Student: How can a binder grip a helical surface that mixes acidic side chains with lysines, threonines and hydrophobic patches? That is the problem posed by this Colicin D immunity protein domain-containing protein from Paenibacillus.

The target, possibly one domain of the protein, is: MIEIITKVETLFEAAILASNKADAKPFLSEIRSLEVSLNLTPYLRIVFNEFLAYAENASGQVKEKEHWKAAAEQSLYKLTSGLR

The starting nanobody is: EVQLVESGGGLVQPGGSLTLSCAASGSISSINVMAWYRQAPGKKRELVAGIFRDGDTIYMDSVKGRFTISRDNAKNSVYLQMNSLRAEDTAVYYCAATTYIGGIREKYWGQGTLVTVSS

Tutor: It has to complement both charge and shape. The structures here are computed, so every effect on binding is a prediction rather than a measurement. Numbering runs sequentially along each chain, not by an antibody scheme, and residues are the nanobody's unless assigned to the target.

Student: Round 1 is R53K, in CDR2. Arg53 lies against the target's Glu3 and forms a salt bridge with it. How does lysine compare?

Tutor: It comes out about level in the prediction, so the starting design stays. Lys53 still contacts that glutamate but loses the bridge, which suggests this particular bridge contributes little.

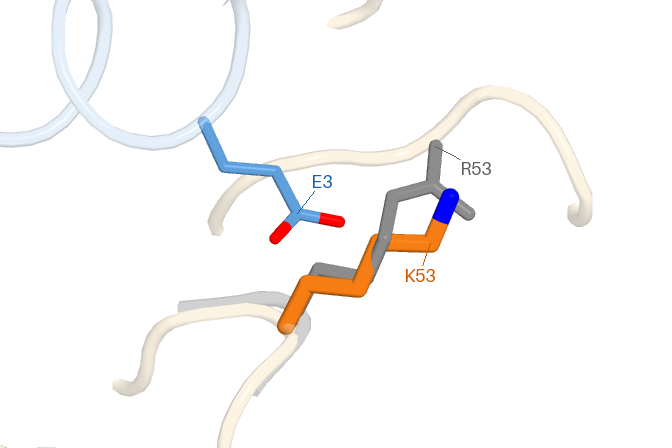
R53K beside target Glu3, with the old side chain gray, the new one orange and target residues blue. The close-ups each come from a single predicted structure, whose polar contacts are dashed; the description keeps to bonds found in a majority of the models.

Student: Round 2 is I104F, in CDR3, where Ile104 has no consistent contact with the target.

Tutor: Predicted binding is essentially unchanged, and the swap is not kept. Phenylalanine finds no steady partner either.

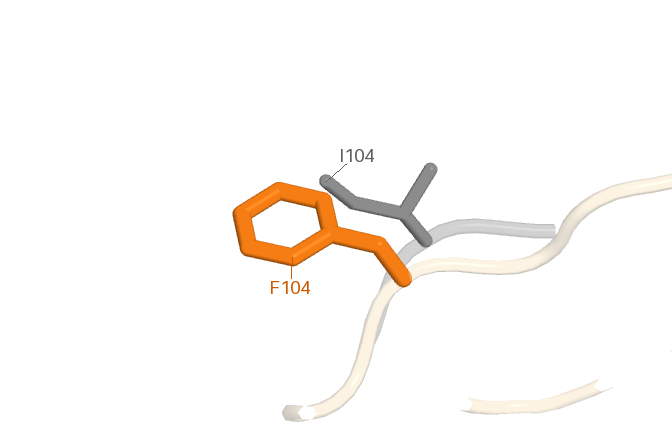
I104F, with no target residue near enough to draw.

Student: Round 3 pairs F52R with Y59N in CDR2. Phe52 rests on the target's Thr6, Lys7 and Thr10, while Tyr59 grazes its Phe27.

Tutor: The pair underperforms badly in silico and is dropped. The nanobody can no longer be placed reliably. Replacing a ring with a positive charge beside a target lysine is a plausible cause, but the two swaps cannot be separated here.

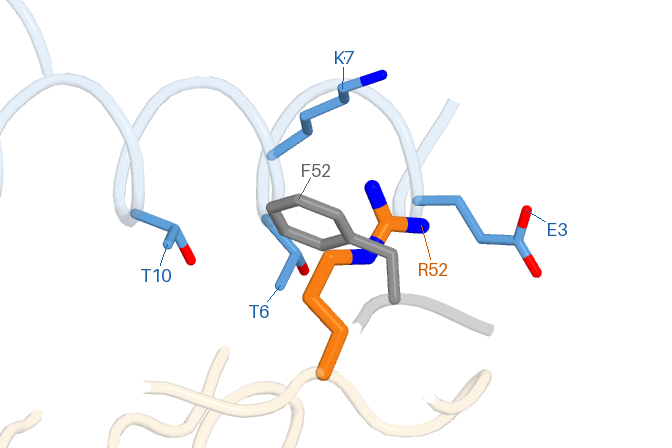
F52R among target Glu3, Thr6, Lys7 and Thr10.

Student: Round 4 is Y100R, in CDR3. Tyr100 leans on the target's Ile2.

Tutor: The modelled interface improves, making this the best design so far. Arg100 forms a salt bridge with target Glu9, already Arg105's partner, so extra positive charge probably suits this acidic spot. Elsewhere, Tyr37 and Asp61 gain contacts while Ile58 and Met60 lose some.

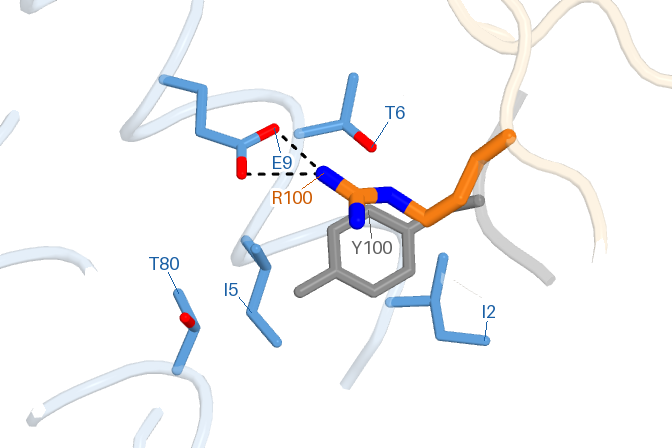
Y100R with target Ile2, Ile5, Thr6, Glu9 and Thr80.

Student: Round 5 is R105S. Arg105, also in CDR3, lies against target Glu9 and pairs with its charge.

Tutor: Serine comes out far behind in the prediction, and no dependable binding arrangement emerges. A short, neutral side chain cannot make that salt bridge, and Arg100 apparently cannot compensate.

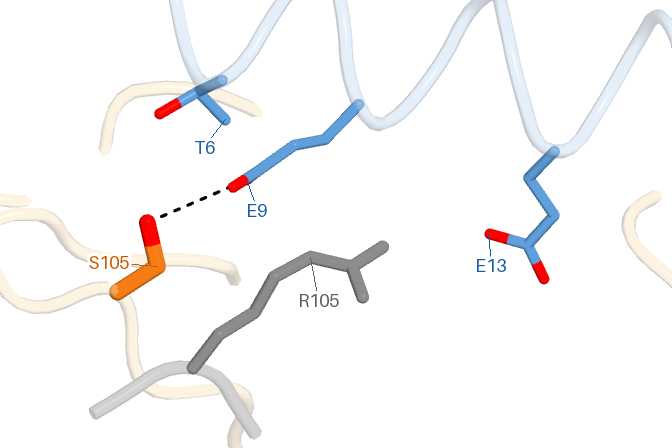
R105S near target Thr6, Glu9 and Glu13.

Student: Round 6 replaces the same arginine, Glu9's partner, with something larger than serine: R105Y.

Tutor: This is predicted to diminish binding sharply, so Arg105 stays. Again the nanobody's placement is uncertain. Since small and large neutral residues both fail, the missing charge is the likely reason.

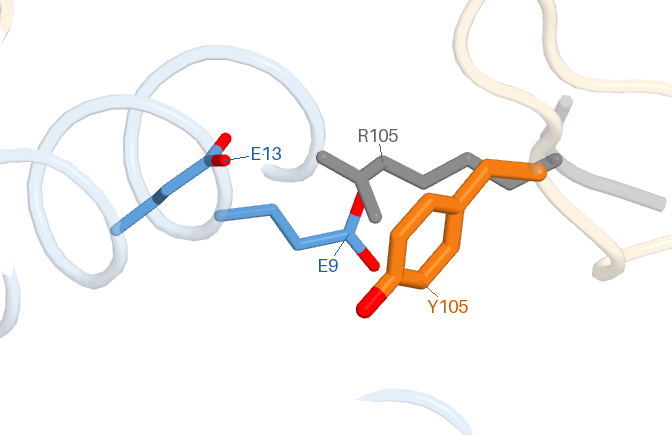
R105Y near target Glu9 and Glu13.

Student: Round 7 is N32L, in CDR1. At this point Asn32 only brushes the target's Ile2 and Thr6.

Tutor: Leucine outperforms asparagine in silico and joins Arg100 in the best design so far. Leu32 settles against target Thr6, and Arg100 now reaches target Ile2. A nonpolar side chain probably fits better against threonine's methyl group.

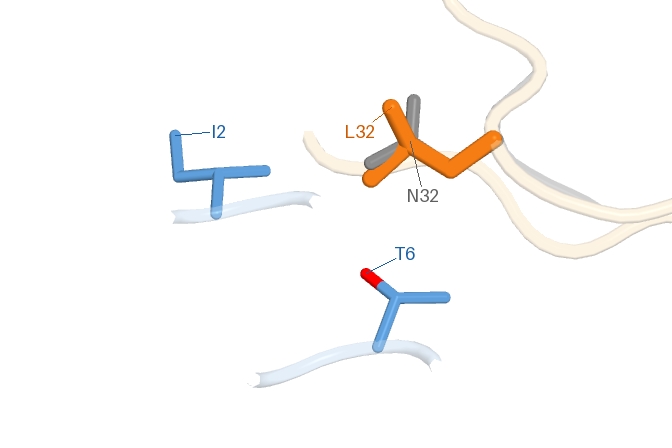
N32L beside target Ile2 and Thr6.

Student: Round 8 combines I58V and R105A. Ile58, in CDR2, contacts target Leu11, and Arg105 bridges to target Glu9.

Tutor: The modelled interface deteriorates severely, and neither swap is kept. The nanobody docks differently, with Val58 against the target's Pro42 and Arg45, and Ala105 making a backbone hydrogen bond to its Asn57. The earlier swaps at 105 make the lost charge the main suspect.

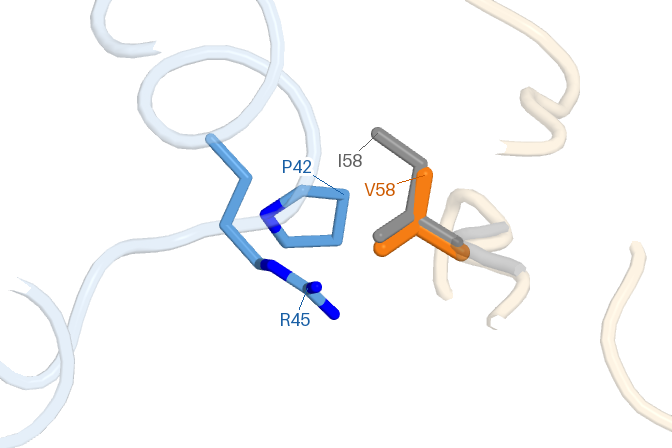
I58V near target Pro42 and Arg45, with the old binder laid onto the new pose.

Student: Round 9 is F52L with R105H. Phe52 covers the target's Thr6, Lys7 and Thr10, and Arg105 pairs with its Glu9.

Tutor: This variant falls far behind in the prediction and is set aside. It has no trustworthy docked structure. Histidine is short and mostly uncharged at neutral pH, which could be enough, so leucine's own effect is unknown.

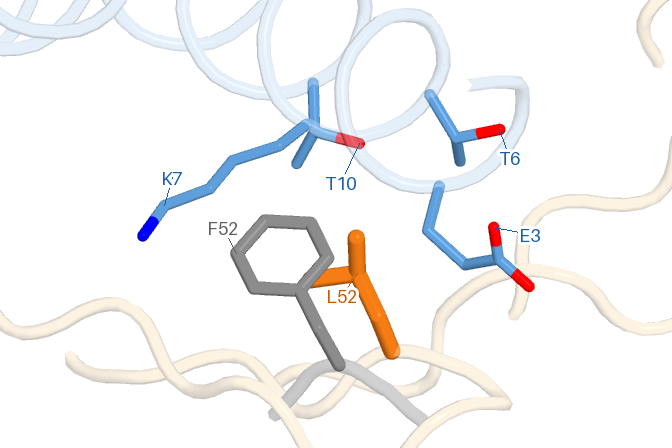
F52L among target Glu3, Thr6, Lys7 and Thr10.

Student: Round 10 changes those same residues, starting from the same contacts, with F52Y and R105K.

Tutor: Together they are predicted to boost binding, and both enter the best design so far. Tyr52 keeps the ring's contacts, Lys105 keeps the bridge to target Glu9, and Ile58 regains target Phe27. Preserving a ring and a positive charge probably explains why the pair is tolerated, though neither swap alone can be credited with the gain.

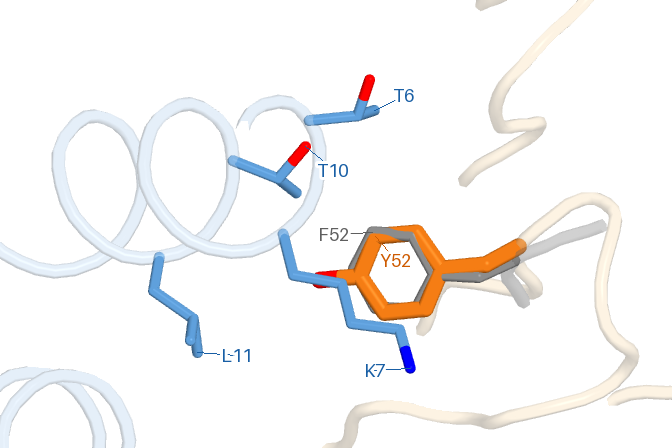
F52Y with target Thr6, Lys7, Thr10 and Leu11.

Student: Round 11 is I58A. Ile58 now sits against the target's Leu11 and Phe27.

Tutor: Alanine underperforms by a wide margin in silico. It only skims target Leu11 and Glu30, and Tyr52 loses target Thr6. A methyl group seems too small to cover this hydrophobic patch.

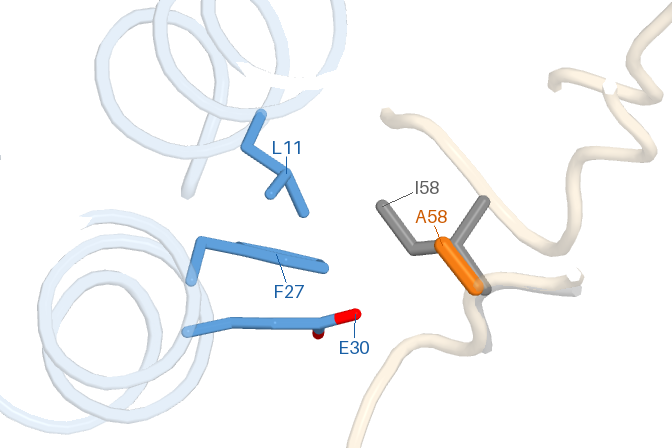
I58A facing target Leu11, Phe27 and Glu30.

Student: Round 12 tries I58V alone, at that same patch.

Tutor: The prediction is about even, so isoleucine stays. Val58 holds target Phe27 while losing Leu11, and apparently that is enough nonpolar bulk. This also points toward R105A as the trouble in round 8.

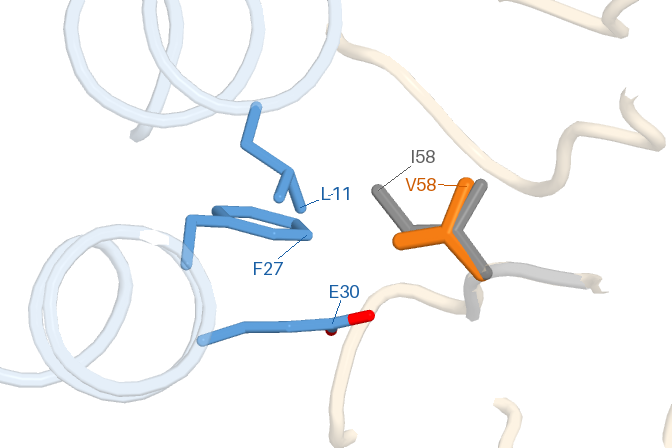
I58V facing target Leu11, Phe27 and Glu30.

Student: Round 13 joins R53K with D54Y in CDR2. Arg53 forms a salt bridge with target Glu3, and Asp54 with target Lys7.

Tutor: Predicted binding drops steeply, and the pair is discarded. Lys53 has no stable contact, Tyr54 lies against target Glu3, and both bridges are gone. R53K alone made little difference in the starting design, so D54Y or the combination is probably responsible.

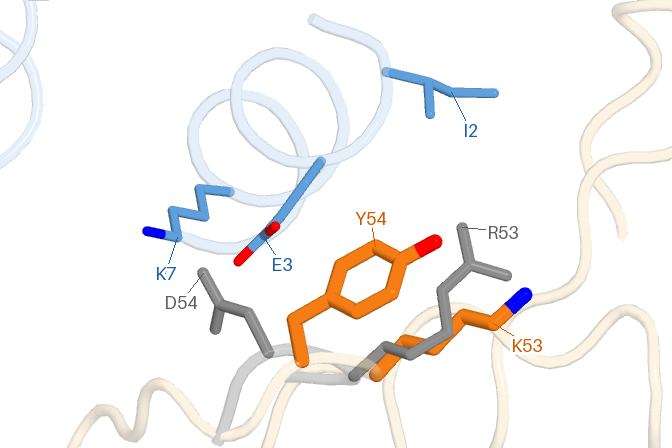
D54Y and R53K near target Ile2, Glu3 and Lys7.

Student: Round 14 is D56P. Asp56, in the same loop, touches target Lys7 and also pairs with its charge.

Tutor: The modelled interface deteriorates, so Asp56 remains. Proline hardly reaches that lysine, and Tyr52 loses target Thr6, although Leu32 and Asp54 gain contacts. The lost bridge likely matters, and proline may also constrain the loop.

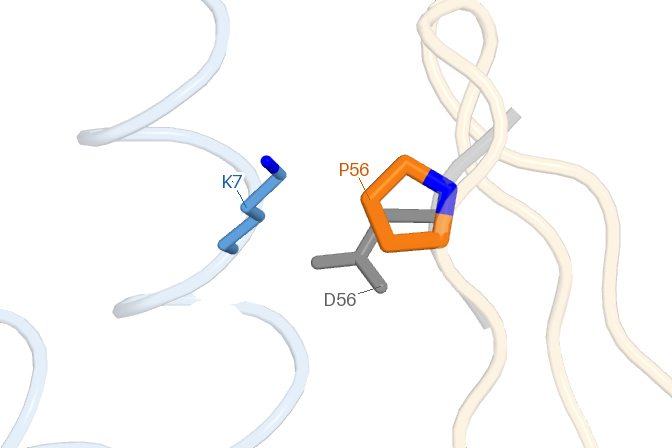
D56P beside target Lys7.

Student: Round 15 is L32N, restoring asparagine where leucine rests on target Thr6.

Tutor: It comes out behind in the prediction, and leucine is retained. Asn32 makes only glancing contact with target Ile2 and Thr6, supporting the packing explanation from round 7.

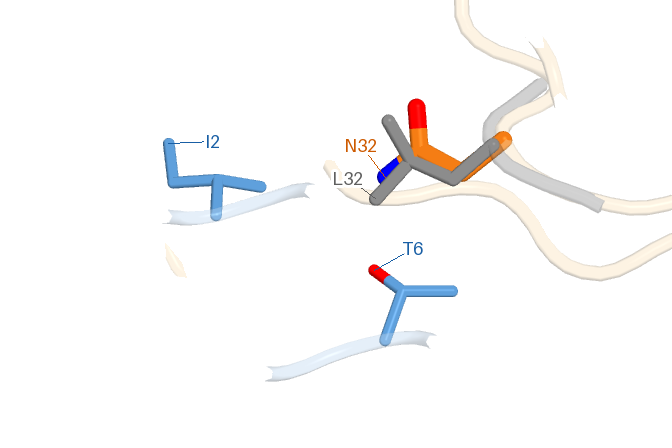
L32N beside target Ile2 and Thr6.

Student: Round 16 combines V33M and Y52E. Val33, in CDR1, touches target Thr6, while Tyr52 spans that residue, Lys7 and Thr10.

Tutor: The pair underperforms heavily in silico and is not kept. Met33 moves to target Thr10, and Glu52 contacts target Glu3 and Lys7. Despite new contacts elsewhere, Asp54 and Lys105 lose their salt bridges. Removing the ring may shift the interface, but so might the longer methionine.

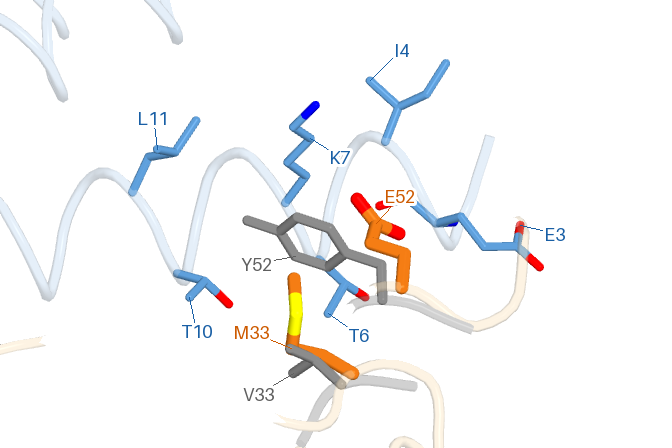
Y52E and V33M among target residues including Glu3, Thr6, Lys7 and Thr10.

Student: Round 17 is K107E, in CDR3. Lys107 forms a salt bridge with target Glu13.

Tutor: The swap is predicted to diminish binding, so lysine stays. Glu107 puts a negative charge beside that glutamate, and Lys105 loses its bridge to target Glu9. Repulsion probably unsettles the loop.

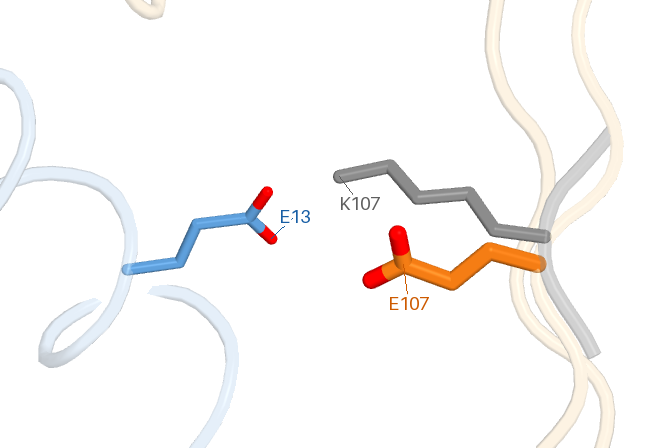
K107E beside target Glu13.

Student: Round 18 is Y59V. Tyr59 makes only marginal contact with target Phe27.

Tutor: Valine comes out behind in the prediction and is dropped. Its contact is just as marginal, so that does not explain the result. Contacts shift elsewhere, including Tyr52 losing target Thr6, which hints at an indirect effect.

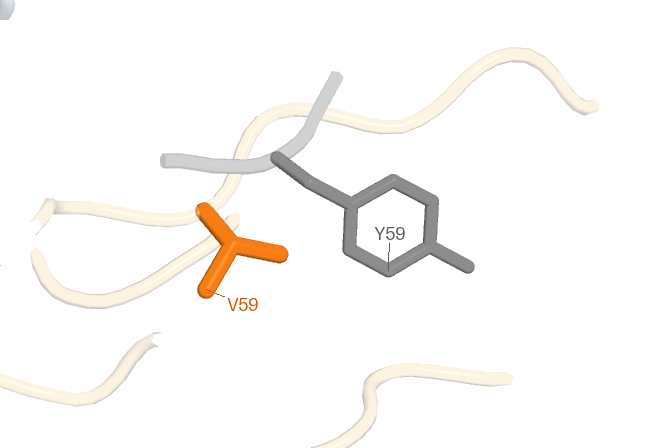
Y59V, with no target residue near enough to draw.

Student: Which design is best overall?

Tutor: The one from round 10, carrying N32L, F52Y, Y100R and R105K. It comes out far ahead of the start in the prediction, with a confidently modelled interface.

Its sequence is: EVQLVESGGGLVQPGGSLTLSCAASGSISSILVMAWYRQAPGKKRELVAGIYRDGDTIYMDSVKGRFTISRDNAKNSVYLQMNSLRAEDTAVYYCAATTRIGGIKEKYWGQGTLVTVSS

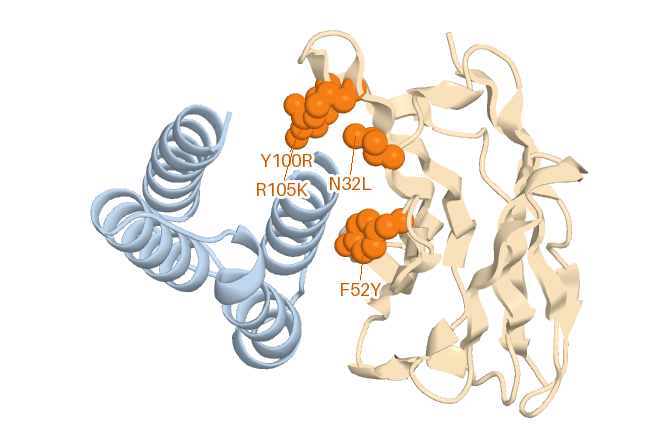
The whole final complex, with the target pale blue, the binder pale orange and side chains that differ from the start as orange spheres.

Student: So what does this target want from a binder?

Tutor: The predictions favor positive CDR3 side chains facing the target's glutamates: Arg100 and a lysine or arginine at 105 for Glu9, and Lys107 for Glu13, which also hydrogen-bonds to framework Tyr37. In CDR2, they favor the acidic Asp54 and Asp56 around target Lys7.

Alongside those charges, they favor an aromatic ring at 52 over target Thr6, Lys7 and Thr10, leucine at 32 against target Thr6, and isoleucine or valine at 58 for the patch formed by target Leu11 and Phe27. Lysine at 53 and phenylalanine at 104 each appear tolerated alone.

They disfavor a neutral residue at 105, an acid at 107, alanine at 58, proline at 56 and valine at 59. Losing the ring at 52 or the acid at 54 also looks risky, though that evidence comes only from paired swaps.